# Substitutions in a nanobody against a Flavobacteriaceae monooxygenase

The target is an antibiotic biosynthesis monooxygenase from Flavobacteriaceae.

Target sequence: METNCEVILKSEVKNSMVNNLMNFLDENLPNVRGFKGCLSVKILFNKETNEMVFYEEWISKNHHTDYIAFISNNGIMAKLAAFLTKAPEINYYHKLAI

Starting nanobody, numbered sequentially along the chain: EVQVVESGGGLVQPGGSLRLSCAASGFSFSTNGVPVGWYRQAPGNQHERVAIIDYNGYTLYPDSVKGRFTISRDNAKNTGYLQMNSLKSEDTAVYYCATRGRNGKRNEKDYWGQGTQVTVSS

Every structure and binding outcome described here is computed rather than measured.

## N56→G

On this prediction, N56→G in CDR2 would make binding much weaker. The binder's N56 hydrogen-bonds to the backbone of target G34 and rests against target K36. Glycine has no side chain to do either, which probably explains why the mutant cannot be placed reliably on the target. The starting design remains the parent sequence.

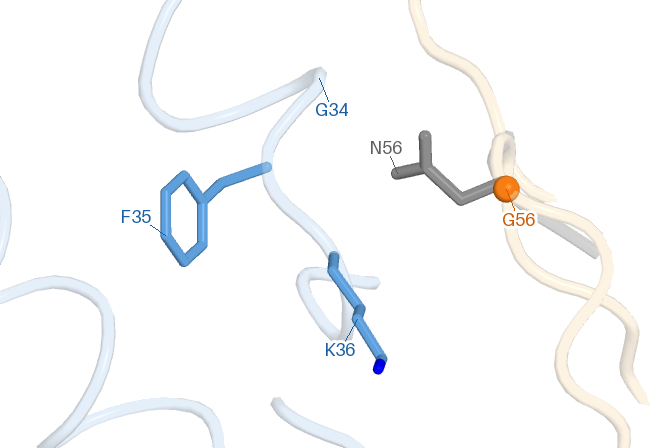
N56→G near target G34, F35 and K36, with the old side chain in gray, the new in orange and target residues in blue. Here and below, any dashes link polar atoms that lie close in one sampled model; only those that persist from model to model count as bonds in the text.

## K109→R

The K109→R mutant is predicted to bind about as well as the parent sequence. Neither lysine nor arginine at this CDR3 position keeps a consistent contact with the target, and both are positive, so the interface has little to respond to. K109 stays.

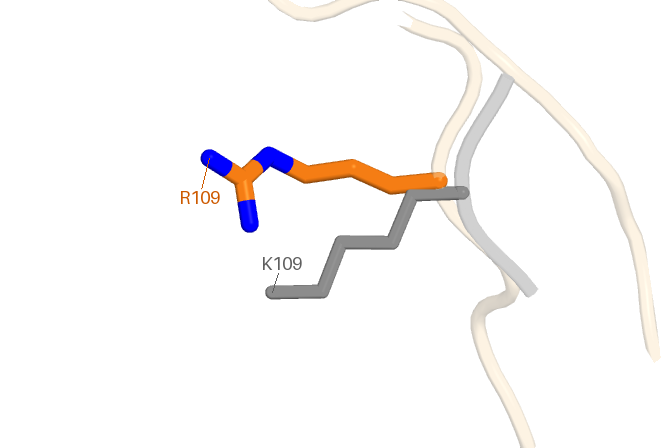
K109→R, with no target residue near enough to be drawn.

## R106→Q

In the model, R106→Q in CDR3 seems unfavorable to binding. The arginine lies against M22 and D26 on a target helix and forms a salt bridge with D26. Glutamine, shorter and neutral, cannot make that bridge, a likely reason the mutant's placement becomes uncertain. R106 is kept.

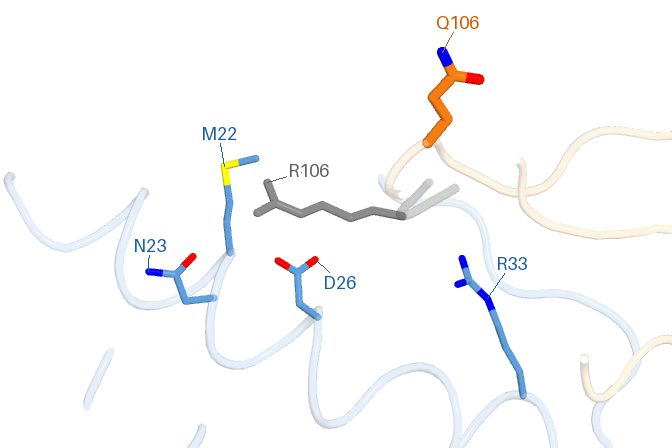
R106→Q laid onto the parent's pose, with target M22, N23, D26 and R33.

## E108→I

On this prediction, E108→I in CDR3 would weaken binding greatly. The glutamate contacts target R33, S40 and V41, pairing with the charge of R33 and hydrogen-bonding to the V41 backbone. With isoleucine, no dependable binding mode emerges. A short, β-branched, wholly nonpolar side chain may fit this partly polar patch badly. The substitution is dropped.

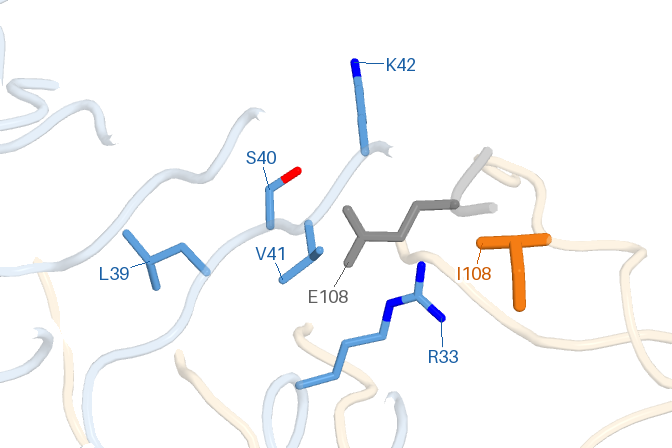
E108→I beside target R33, L39, S40, V41 and K42.

## Y55→Q

Built from the parent sequence, the Y55→Q mutant is predicted to be a far weaker binder, and it has no well-defined position on the target. The tyrosine, in CDR2, only grazes target G34, so direct contacts do not explain the loss. Its ring may help shape the binder's own loops. Y55 stays.

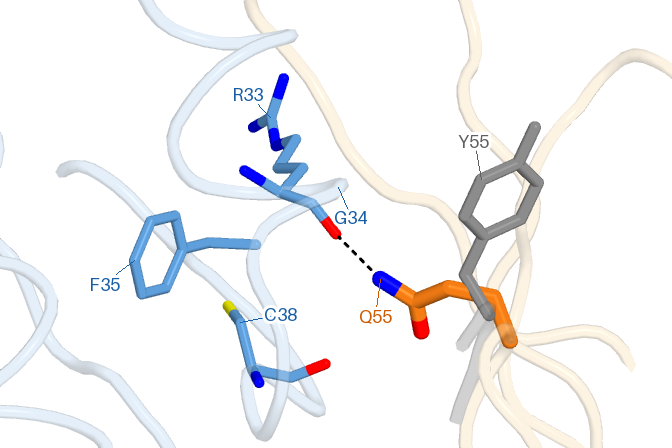
Y55→Q near target R33, G34, F35 and C38.

## N32→G

N32→G in CDR1 seems highly unfavorable to modelled binding. The asparagine hydrogen-bonds to the backbone of target P30, whereas the mutant yields no convincing complex. Losing the amide and making the loop more flexible could both contribute. The parent sequence is unchanged.

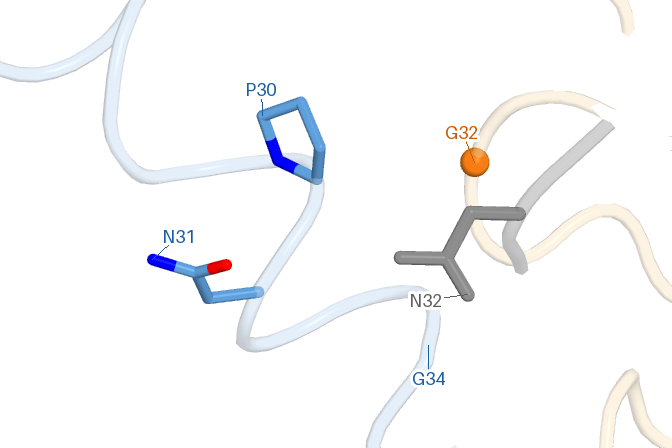
N32→G with target P30, N31 and G34.

## Y58→D

On this prediction, Y58→D in CDR2 would make binding stronger. The tyrosine leans on target K36 and I59. Aspartate still lies against K36, but now forms a salt bridge with it and hydrogen-bonds to target H63. A carboxylate apparently complements this lysine and histidine better than a ring does. D58 enters the parent sequence.

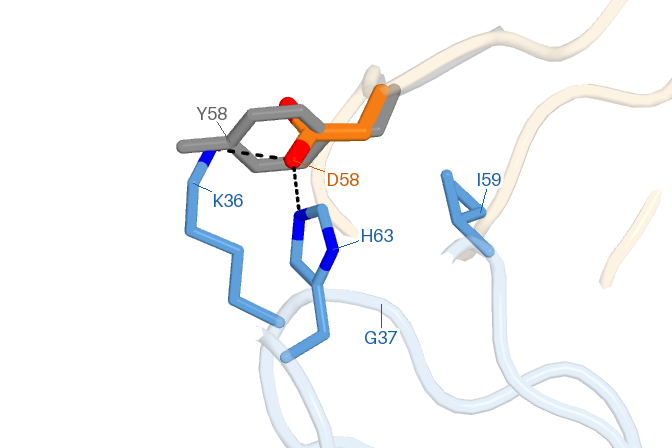
Y58→D among target K36, G37, I59 and H63.

## G33→L

The G33→L mutant, built from the new parent sequence, is predicted to be the weaker binder. The CDR1 glycine lightly brushes target R33 and G34. Leucine presses against G34, while binder P35 gains contact with target L39, and binder R102 and K105 with target R33.

In exchange, binder N32 loses its hydrogen bond to target P30, and the binder's R106 backbone bond and E108 packing with target R33 disappear. The added bulk seems to displace more useful interactions than it creates, so the glycine stays.

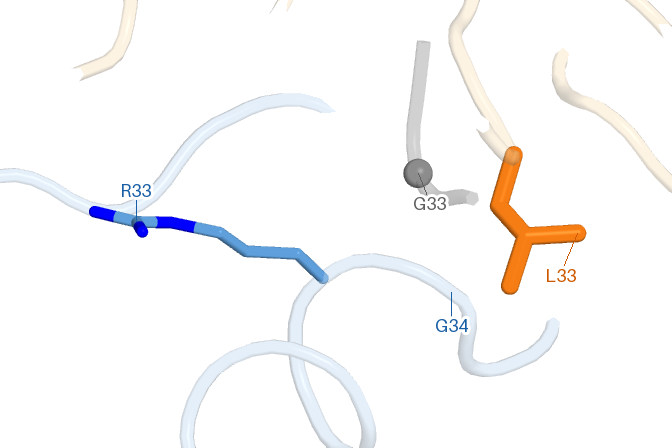
G33→L next to target R33 and G34.

## R102→L

Placed in the parent sequence, R102→L in CDR3 appears favorable to predicted binding. The arginine only skims target P30 in the parent, and in the starting design it sits near the like charge of target R33. Leucine settles against R33, plausibly offering nonpolar contact without repulsion. L102 is carried forward with D58.

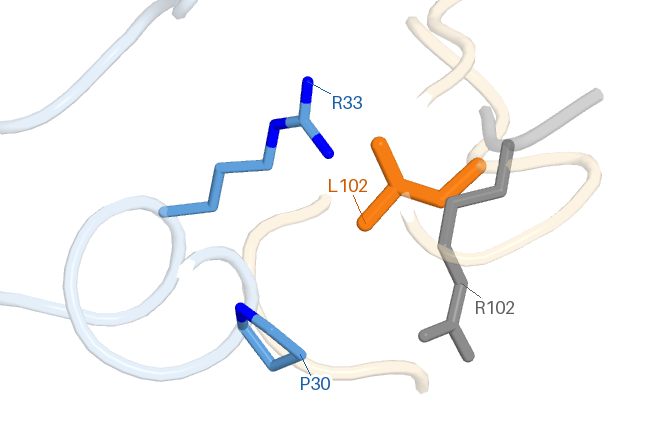
R102→L with target P30 and R33.

## G33→M

On this prediction, G33→M in CDR1 would make binding weaker. Where glycine makes only glancing contact, methionine rests on target P30 and G34, and binder P35 again meets target L39. However, binder D54 loses contact with target I59, and binder N32 loses its bond to P30, as it does with leucine. Large side chains here probably shift the loop. Glycine is retained.

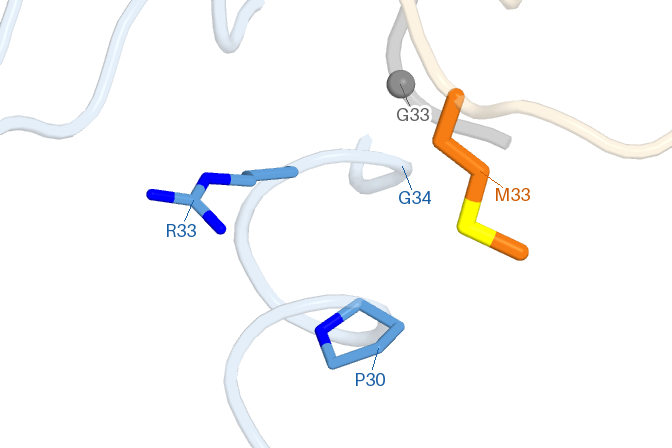
G33→M near target P30, R33 and G34.

## I52→W

The I52→W mutant is expected to bind far more weakly than the parent sequence. The CDR2 isoleucine makes a hydrophobic contact with target L39. Tryptophan is also hydrophobic but much larger, and the lack of a reliable pose suggests there is no room for it. I52 stays.

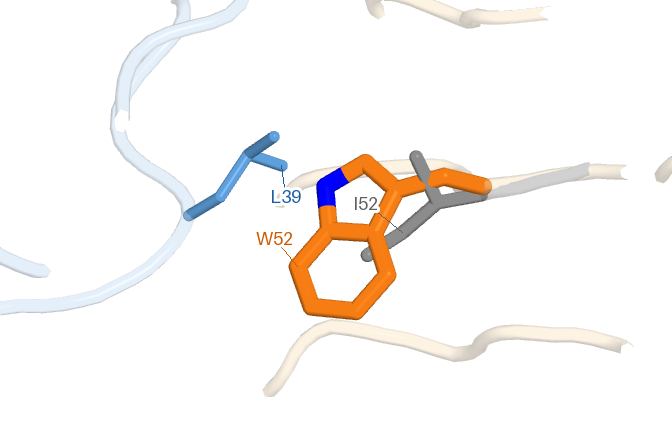
I52→W laid onto the parent's pose, with target L39.

## R100→Y

In the model, R100→Y in CDR3 seems very unfavorable to binding. The arginine lies against target S40, close to the positive K42. Tyrosine removes that like-charge pairing, yet the complex becomes poorly defined. The charge may be useful overall, since R100 forms a salt bridge with target E57 in the starting design, though not in this parent. R100 is kept.

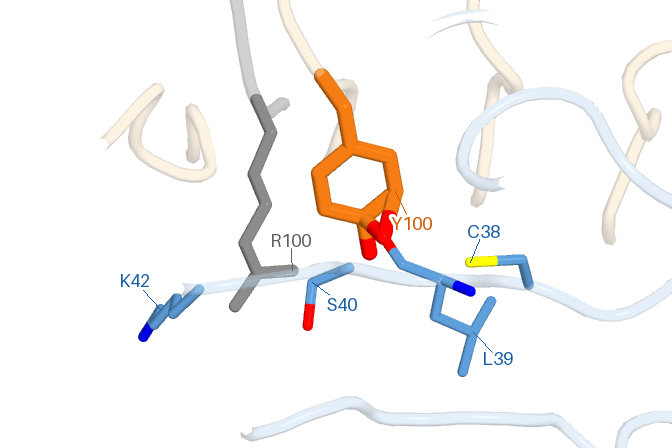
R100→Y beside target C38, L39, S40 and K42.

## T59→F

On this prediction, T59→F in CDR2 would make binding much weaker. The threonine has only marginal contact with target E2 and I59, too little to explain why the mutant finds no clear binding mode. The ring might crowd its neighbors. The substitution is not kept.

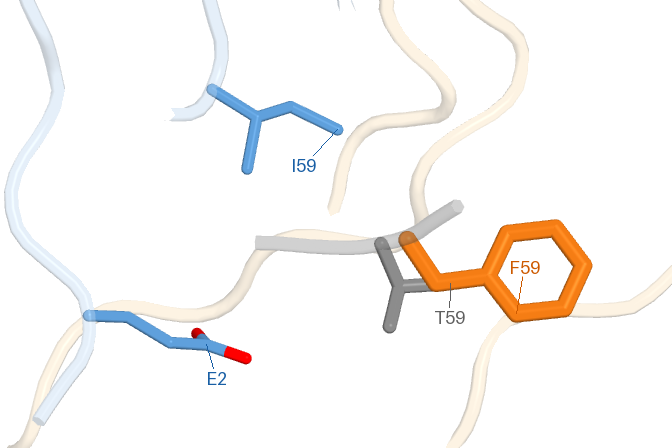
T59→F laid onto the parent's pose, with target E2 and I59.

## L60→V

Compared with the parent sequence, the L60→V mutant is predicted to be the weaker binder. The CDR2 leucine lies along target E2, T3 and N4, while valine merely grazes target I59. The shorter side chain probably cannot reach the target's N-terminal segment. A salt bridge gained between binder R100 and target E57 does not compensate, and L60 stays.

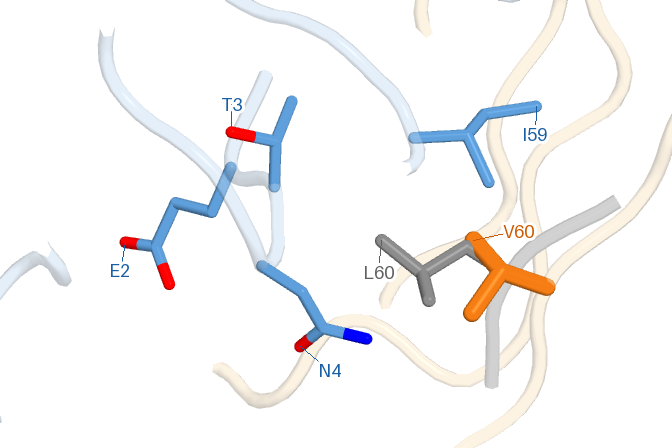
L60→V with target E2, T3, N4 and I59.

## E108→Y

E108→Y in CDR3 seems favorable to computed binding. It gives up the glutamate's salt bridge with target R33 and its hydrogen bonds to target S40 and the V41 backbone. The tyrosine instead lies across target R33, V41 and K42. Given the isoleucine result, a long, flat ring with a polar tip may suit this patch in a way that hydrophobicity alone does not.

Changes elsewhere may contribute. Binder R49 and R106 gain hydrogen bonds to target N4 and N23, respectively, and binder D110 gains a salt bridge with target K42. Meanwhile, binder L60 leaves target E2, and target R33 loses its contacts with binder L102 and the R106 backbone. Y108 joins the parent sequence.

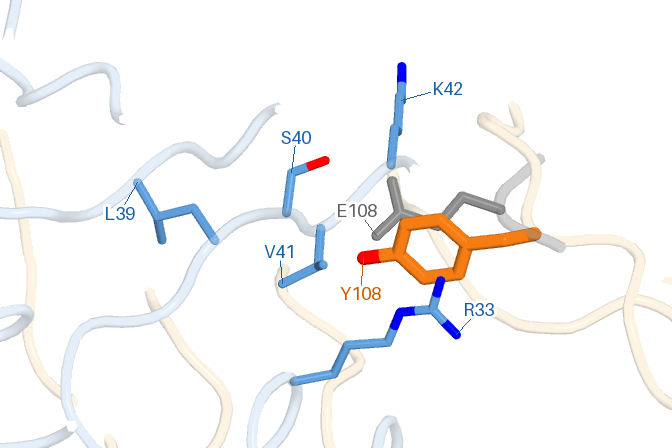
E108→Y beside target R33, L39, S40, V41 and K42.

## D54→S

On this prediction, D54→S in CDR2 would weaken binding greatly. The aspartate hydrogen-bonds to the backbone of target G37, whereas serine hardly reaches target C38 and L39. Binder D58 also trades its packing with target K36 and its bond to H63 for contact with I59, and binder R100 loses a bond to the target L39 backbone. D54 thus appears to hold its neighbors in register, and it is retained.

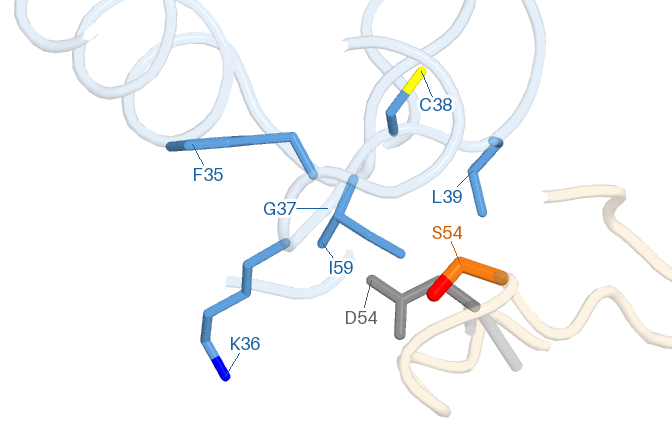
D54→S among target F35, K36, G37, C38, L39 and I59.

## Y58→D/R102→L/E108→Y

The best design overall carries Y58→D/R102→L/E108→Y. It is predicted to bind far better than the starting nanobody, with moderate confidence in the modelled interface.

Final sequence: EVQVVESGGGLVQPGGSLRLSCAASGFSFSTNGVPVGWYRQAPGNQHERVAIIDYNGDTLYPDSVKGRFTISRDNAKNTGYLQMNSLKSEDTAVYYCATRGLNGKRNYKDYWGQGTQVTVSS

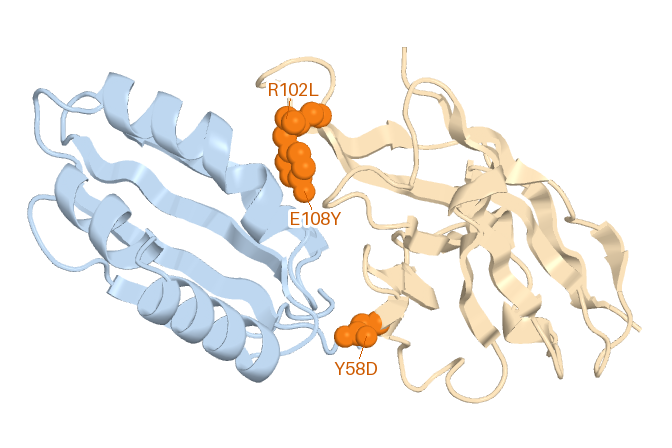
The whole final complex, with the target in pale blue, the binder in pale orange and the side chains that differ from the start as orange spheres.

## What the target wants from a binder

In CDR2, the predictions favor short polar side chains facing the target's G34 to G37 stretch: D54 and N56 bond to its backbone, and an acidic D58 meets target K36 and H63. Beside them, they favor the aliphatic I52 against target L39 and L60 against the target's N-terminal segment.

In CDR3, they favor a neutral leucine at 102, near target R33, and tyrosine at 108, spread over target R33, V41 and K42. Complementary charges complete the modelled interface: binder R106 pairs with target D26, binder R100 and framework R49 with target E57, and binder D110 with target K42. R49 and D110 are untested by substitution.

The predictions disfavor added bulk at binder positions 33, 52 and 59, smaller side chains at 32, 54, 56 and 60, isoleucine at 108, and the neutral replacements tried at 100 and 106. They also favor keeping binder Y55, which shows that a residue with little target contact is not necessarily free to change.